# Side-chain substitutions in a nanobody against ParE

The target is the plasmid stabilization system protein ParE, from Rhizobiaceae.

Target sequence: MSVGRSPAIKRRRVAYTTTARADLRAIHRHIAHQDPPAADRFILDVHAKMLHLADLGLTGIDRHEVSPGLRSFAYRDRAVYFRLTDSHLHIIRILHGRQSLSPDDFTESET

Starting nanobody, numbered sequentially along the chain: QVQLQESGGGLVQAGGSLRLSCAASGNIDRFFYAGWYRQAPGKEREFVAAIIRSGMGKYADSVKGRFTISRDNAKNTVYLQMNSLKPEDTAVYYCASILYGYWGQGTQVTVSS

Structure prediction before any mutation:
């Protein structure tokens, strides 16, 4: 019998900061002005994508040049910014992909 | 804050059906994006289904075609209709306010072979 390896995948739970939730609601309102079903799909799909990334233990792109510990993942015309702990993927901001960035944009908020 | 109360769990034979309910109270705006997760003994909590206020939903692959999520916004209640149940569906099912991380106490679903 061959001996197999059981790789450990560091699965994480997805959580949203107050600012990330505000970003999602603003994006939803913006899209819903013209296309309410598309706005709903955006929210469902971005959450599902982040769950997938967290389940696979993926860590995105290092963005330490903007703020220490910050990571990002591109989704459509947006970038999802997040930080990682052993147990969680904390979504900090969801911003337009071409938006100018400041460290002040990534201050975590209490829920 | 929003308070979530699950009901409808129980014991059912494989192939059977159950309907779970989740009633929300308090700050119901935070129930805009709601759903169900489940946790079997010794396993991590996993996503089952989600629903947005409009009624549009999304499902885990393992339950597509068997489970249906719905909501009655007048009653601030979300439902999970579970058909063609399998022993693998045995778990505590949790209602969630997904973006806010609020959870109900859970309701046990047990599917016997």
């Amino acid at each position: 019998m061959s001996v197999g390896r059981s790789p450990a995948i560091k699965r994480r739970r997805v959580a949203y900061t107050t600012t990330a939730r505000a970003d999602l609601r603003a994006i939803h309102r913006h899209i819903a002005h013209q296309d309410p079903p598309a706005a709903d799909r955006f929210i469902l799909d971005v959450h599902a994508k982040m769950l997938h990334l967290a389940d696979l233990g993926l860590t995105g792109i290092d963005r330490h040049e903007v703020s220490p510990g910050l990571r990002s993942f591109a989704y459509r015309d947006r970038a999802v910014y997040f930080r990682l702990t052993d147990s969680h993927l904390h979504i900090i901001r969801i911003l337009h992909g071409r938006q100018s960035l400041s460290p002040d944009d990534f201050t975590e908020s209490e829920t | 804050q929003v308070q979530l109360q699950e009901s409808g769990g129980g014991l059912v034979q494989a192939g059977g059906s159950l309907r779970l309910s989740c009633a929300a109270s308090g700050n119901i705006d935070r129930f805009f994006y709601a759903g169900w997760y489940r946790q079997a003994p010794g396993k991590e909590r996993e996503f089952v289904a989600a629903i947005i206020r409009s009624g549009m939903g999304k499902y885990a692959d393992s339950v597509k075609g068997r489970f249906t999520i719905s909501r009655d916004n007048a009653k601030n209640t979300v439902y999970l209709q579970m058909n063609s149940l399998k022993p693998e569906d045995t778990a505590v099912y949790y209602c969630a306010s997904i973006l806010y991380g609020y959870w109900g106490q859970g309701t046990q679903v047990t599917v016997s072979s």

Every structure and change in binding described here is predicted, not measured.

Mutant 1. For the binder carrying F32W/I52E, predicted association is strongly disfavored relative to the starting design, which is the incumbent until a mutant improves on it. Originally, binder Phe32 rests on target Arg25, and binder Ile52 on target Asp40 and Ile43. Glutamate may be repelled by Asp40, but the mutant has no reliable pose to confirm this.

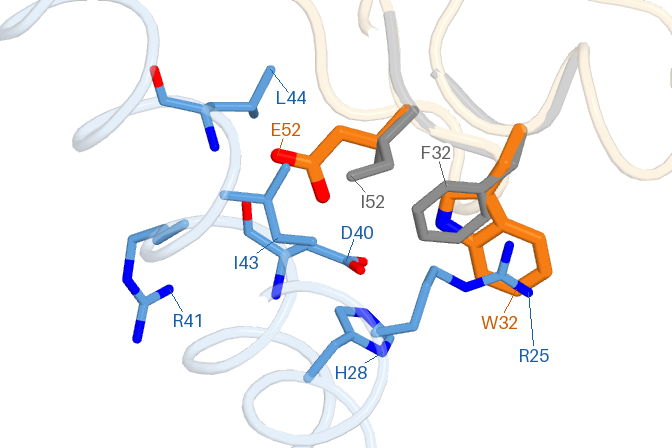
F32W and I52E are overlaid on the earlier pose, with old side chains gray, new ones orange, and target residues, including Arg25, Asp40 and Ile43, blue. The close-ups each come from a single predicted structure, whose polar contacts are dashed; the text counts only contacts that most of the models share.

Mutant 2. For F32L/Y100H, the computed result is a large loss of binding against the incumbent. The binder's original rings lie against target Arg25 and Arg21, respectively. Smaller side chains may cover these arginines less well, though their placement is uncertain.

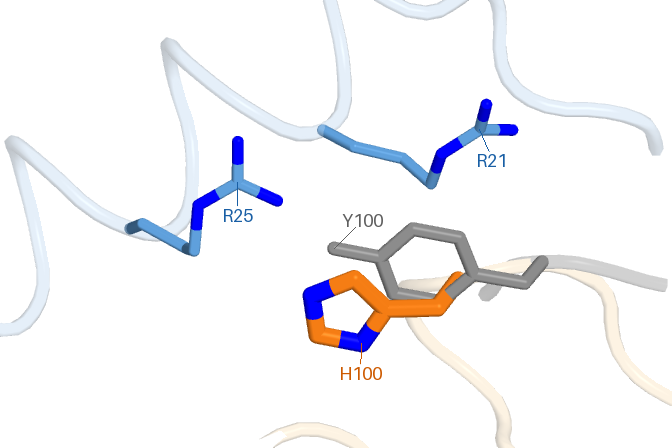
Y100H is shown with target Arg21 and Arg25.

Mutant 3. F32R/Y100Q likely disfavors complex formation by a wide margin. No dependable structure emerges, but the binder gives up the same two rings, and its new arginine would plausibly be repelled by target Arg25.

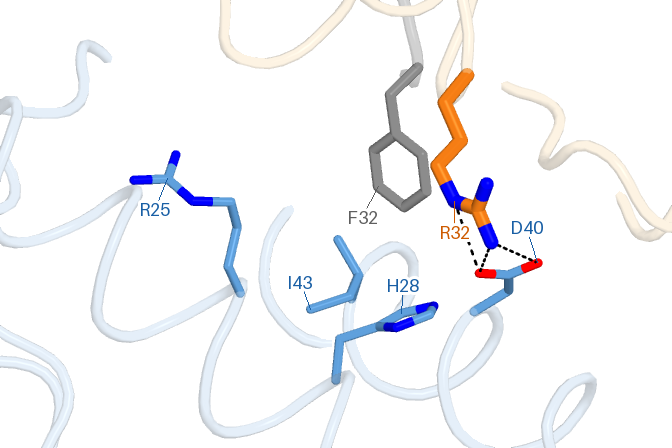
F32R is shown with target Arg25, His28, Asp40 and Ile43.

Mutant 4. Benchmarked against the incumbent, M56V/L99N ranks far lower for predicted binding. Binder Met56 spans target Pro37, Asp40, Arg41 and Leu44, while binder Leu99, in CDR3, nestles against target Tyr16, Arg21 and Leu24. Polar asparagine may suit that largely nonpolar patch poorly, although the new geometry is unresolved and either substitution could be responsible.

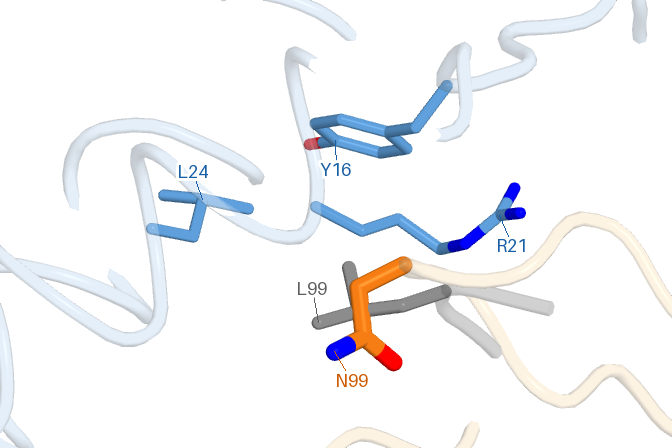
L99N appears beside target Tyr16, Arg21 and Leu24.

Mutant 5. By the model's reckoning, A50W/M56T is a weaker binder than the incumbent. Binder Ala50, in CDR2, only grazes target Leu44. Tryptophan may overfill that space, and threonine lacks methionine's reach, but without a trustworthy pose both explanations are tentative.

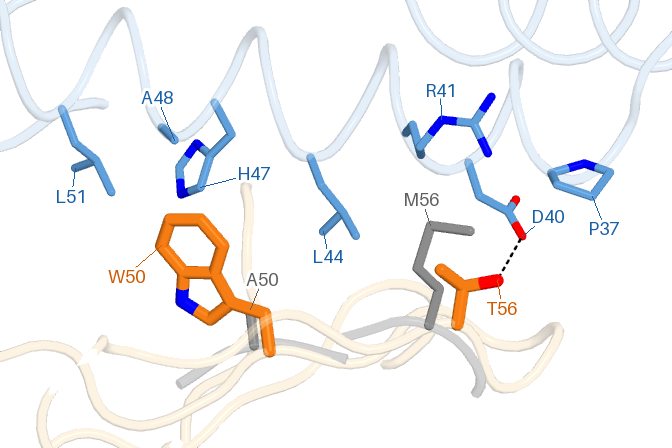
A50W and M56T appear with target residues including Asp40, Leu44 and His47.

Mutant 6. With F32S/S54Y, modelled association is heavily disfavored relative to the incumbent. The binder loses both the ring on target Arg25 and the serine that hydrogen-bonds to target Asp40. Tyrosine is probably too long to reproduce that bond, though the mutant cannot be placed reliably.

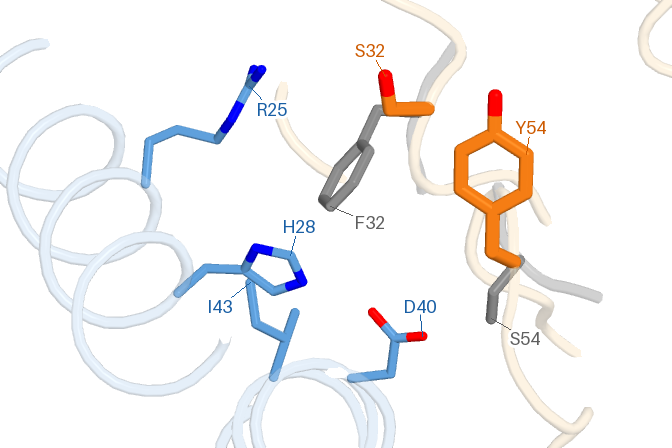
F32S and S54Y are overlaid on the earlier pose near target Arg25, His28, Asp40 and Ile43.

Mutant 7. F32W/M56A is predicted to favor complex formation greatly, and it becomes the incumbent. Binder Trp32 keeps the contact with target Arg25 and also reaches Ile43, whereas binder Ala56 touches only target Asp40. Binder Arg45 also no longer sits near the like-charged target Arg13. The broader ring plausibly buries more surface, but this pair cannot show which substitution deserves the credit.

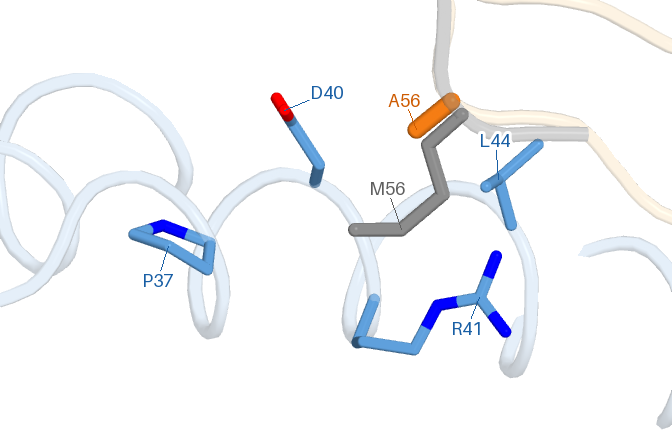
M56A is shown with target Pro37, Asp40, Arg41 and Leu44.

Mutant 8. A50D likely disfavors complex formation severely compared with the new incumbent. The binder's alanine sits at the edge of target Leu44. The mutant's pose is uncertain, but burying a carboxylate beside leucine would be expected to carry a steep desolvation cost.

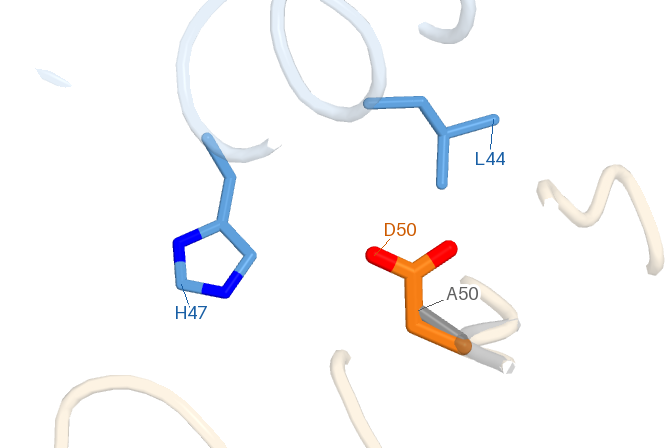
A50D is overlaid on the earlier pose beside target Leu44 and His47.

Mutant 9. Set against the incumbent, S54A/I98M ranks much lower for computed binding. Binder Ala54 has no hydroxyl to bond with target Asp40, and binder Met98 merely brushes target His47, where isoleucine sat snugly. Binder Tyr37 also loses its hydrogen bond to that histidine, and binder Lys58 its contact with target Ala48, suggesting a wider loosening.

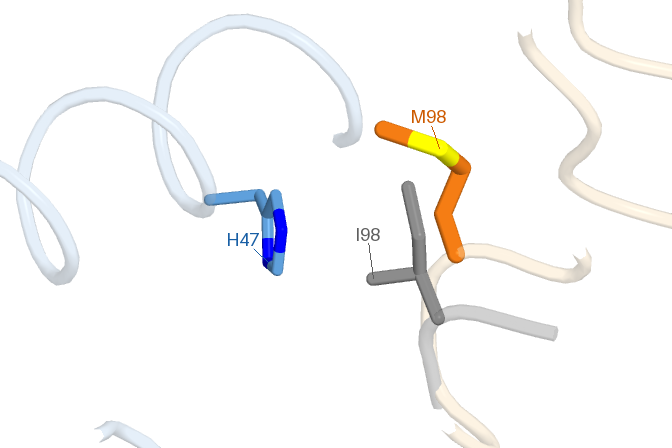
I98M appears next to target His47.

Mutant 10. The model rates K58R/Y100Q a far weaker binder than the incumbent. Binder Lys58 lies along target Leu44 and Ala48 and forms a salt bridge with Asp45. Arginine preserves the charge, so its different shape or the loss of the ring on target Arg21 may be to blame. No convincing pose settles the question.

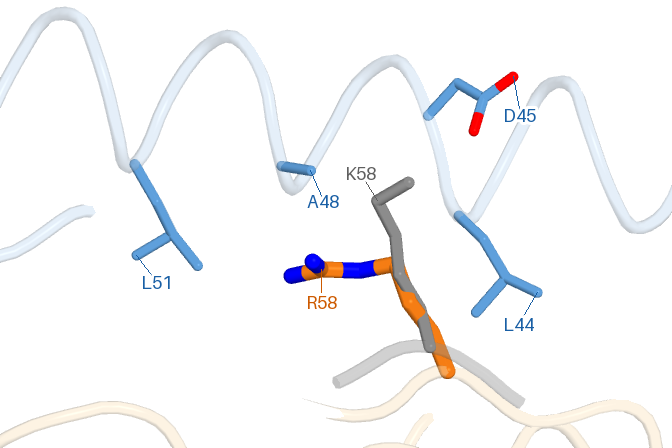
K58R is shown with target Leu44, Asp45, Ala48 and Leu51.

Mutant 11. For the binder carrying A56G/L99R, predicted association is sharply disfavored relative to the incumbent. Glycine removes the methyl group touching target Asp40, and arginine would bring charge and length to the patch around target Tyr16, Arg21 and Leu24. Repulsion from Arg21 is plausible, though the bound arrangement is unclear.

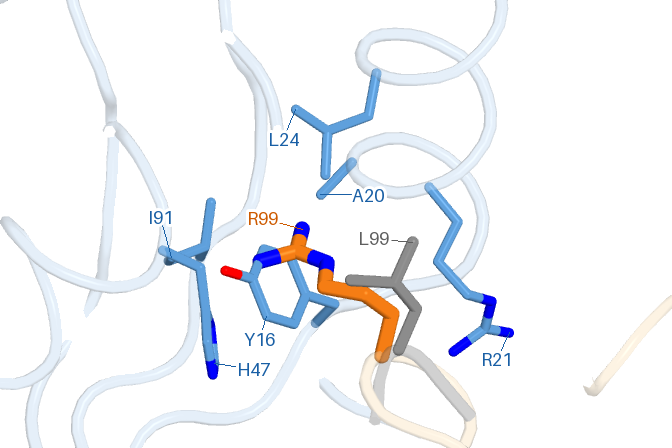
L99R is overlaid on the earlier pose among target residues including Tyr16, Arg21 and Leu24.

Mutant 12. For D29Q/A50I, the computed result is a gain in binding over the incumbent, and both substitutions are kept. Binder Ile50 presses against target Leu44 and His47, filling space that alanine left open, while binder position 29 gives up its salt bridge with target Arg25. Elsewhere, binder Tyr33 gains a hydrogen bond to the backbone of target Ile43, and binder Tyr37 and Glu44 meet target Leu51 and Arg11, respectively. The added contacts seem to outweigh the lost charge pair.

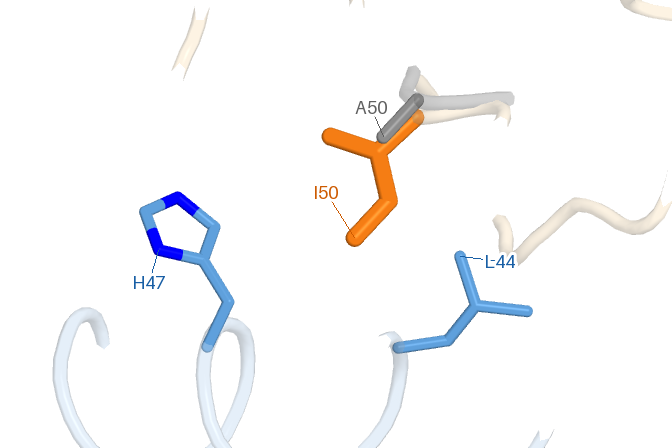
A50I appears beside target Leu44 and His47.

Mutant 13. Y33L is expected to favor complex formation, and it is carried forward. Binder Leu33 stays against target Ile43 and His47 but drops tyrosine's hydrogen bond and its contact with target Leu44. Neighboring binder Trp32 now also touches target His28, so the smaller nonpolar side chain may let CDR1 settle more comfortably.

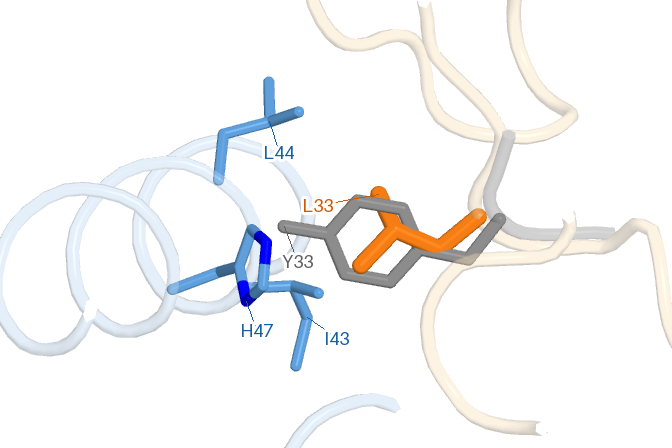
Y33L is shown with target Ile43, Leu44 and His47.

Mutant 14. Benchmarked against the incumbent, S54D ranks far lower for predicted binding. A hydrogen bond to target Asp40 gives way to two negative charges side by side, the likely cause of the drop. Binder Leu33 also parts from target Ile43, and binder Glu44 from target Arg11.

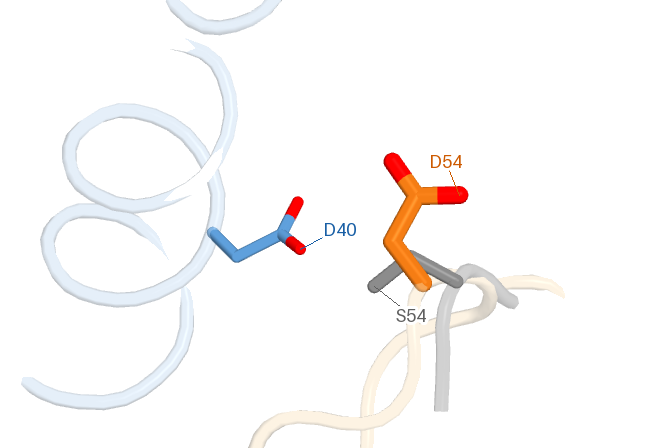
S54D appears next to target Asp40.

Mutant 15. By the model's reckoning, L33F/L99Q binds much more weakly than the incumbent. Glutamine would put a polar amide where binder Leu99 meets target Tyr16 and Leu24, and phenylalanine may fit target Ile43 and His47 less well than leucine. Neither idea can be checked against a reliable structure.

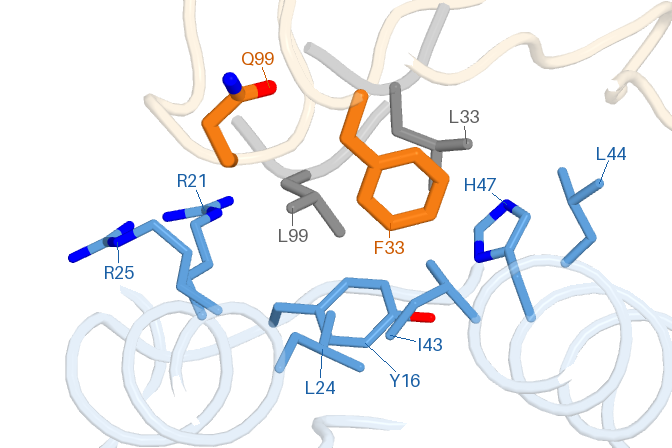
L33F and L99Q appear with target residues including Tyr16, Leu24, Ile43 and His47.

Mutant 16. With W32F/I50A, modelled association is disfavored relative to the incumbent. Binder Phe32 retains target His28 but loses Arg25 and Ile43, binder Ala50 scarcely reaches target Leu44, and binder Leu33 slips off target Ile43. Restoring the two smaller starting residues apparently leaves the interface underfilled.

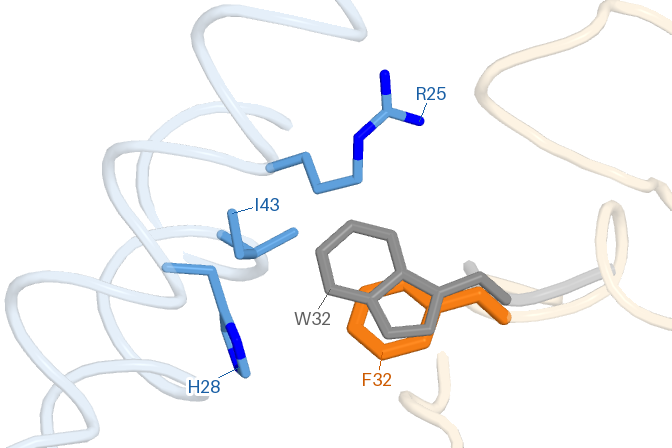
W32F is shown with target Arg25, His28 and Ile43.

Mutant 17. For I51L/I52L, the predicted result is a large loss of binding against the incumbent. Binder Ile51 hardly engages target Leu44, while binder Ile52 leans on target Asp40 and Ile43. Leucine has the same size and nonpolar character, so branching may matter for the fit or for the shape of CDR2, but the pose is too uncertain to tell.

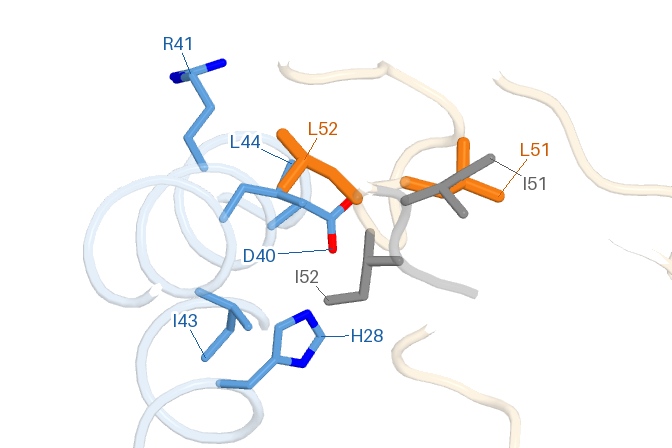
I51L and I52L are overlaid on the earlier pose near target residues including Asp40, Ile43 and Leu44.

Mutant 18. R30E/A56M likely leaves complex formation about unchanged, and the incumbent stays. Binder position 30 makes no lasting target contact with either side chain. Binder Met56 regains target Pro37, Arg41 and Leu44, while binder Leu33 loses target His47. Unless the substitutions offset each other, methionine's extra reach adds little.

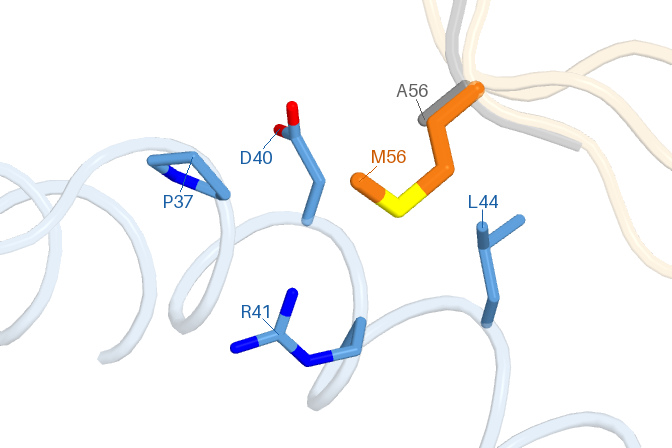
A56M appears with target Pro37, Asp40, Arg41 and Leu44.

The best design overall is mutant 13, which carries D29Q/F32W/Y33L/A50I/M56A. Its interface is modelled with confidence, and it is predicted to bind far better than the starting nanobody.

Final sequence: QVQLQESGGGLVQAGGSLRLSCAASGNIQRFWLAGWYRQAPGKEREFVAIIIRSGAGKYADSVKGRFTISRDNAKNTVYLQMNSLKPEDTAVYYCASILYGYWGQGTQVTVSS

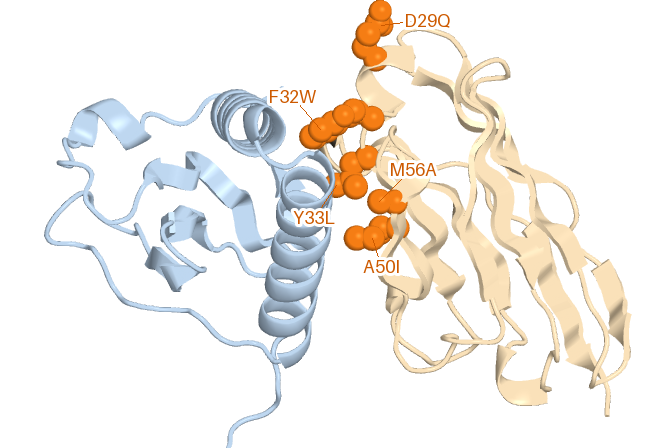
The whole final complex is shown with the target pale blue, the binder pale orange, and side chains that differ from the start as orange spheres.

The predictions favor a binder that fits nonpolar side chains closely against ParE's helices. In CDR1, that means a broad tryptophan at position 32 over target Arg25, His28 and Ile43, with leucine rather than tyrosine at 33. In CDR2, it means isoleucine at 50 against target Leu44 and His47, and at 52 against target Asp40 and Ile43. The favored CDR3 keeps Ile98 on target His47, Leu99 on target Tyr16, Arg21 and Leu24, and Tyr100 on target Arg21, while framework Tyr37 and Phe47 cover target Leu51. Most of these preferences rest on paired substitutions, and the framework contacts are untested.

Among polar contacts, the predictions favor a small hydrogen-bond donor, binder Ser54, facing target Asp40, and they retain binder Lys58 opposite target Asp45. The salt bridge from binder position 29 and a long side chain at 56 appear dispensable. The clearest thing to avoid is aspartate at binder position 50 or 54. With less certainty, the predictions also discourage an acid at binder position 52, polar or charged residues at 99, and removal of the large aromatic rings at 32 and 100.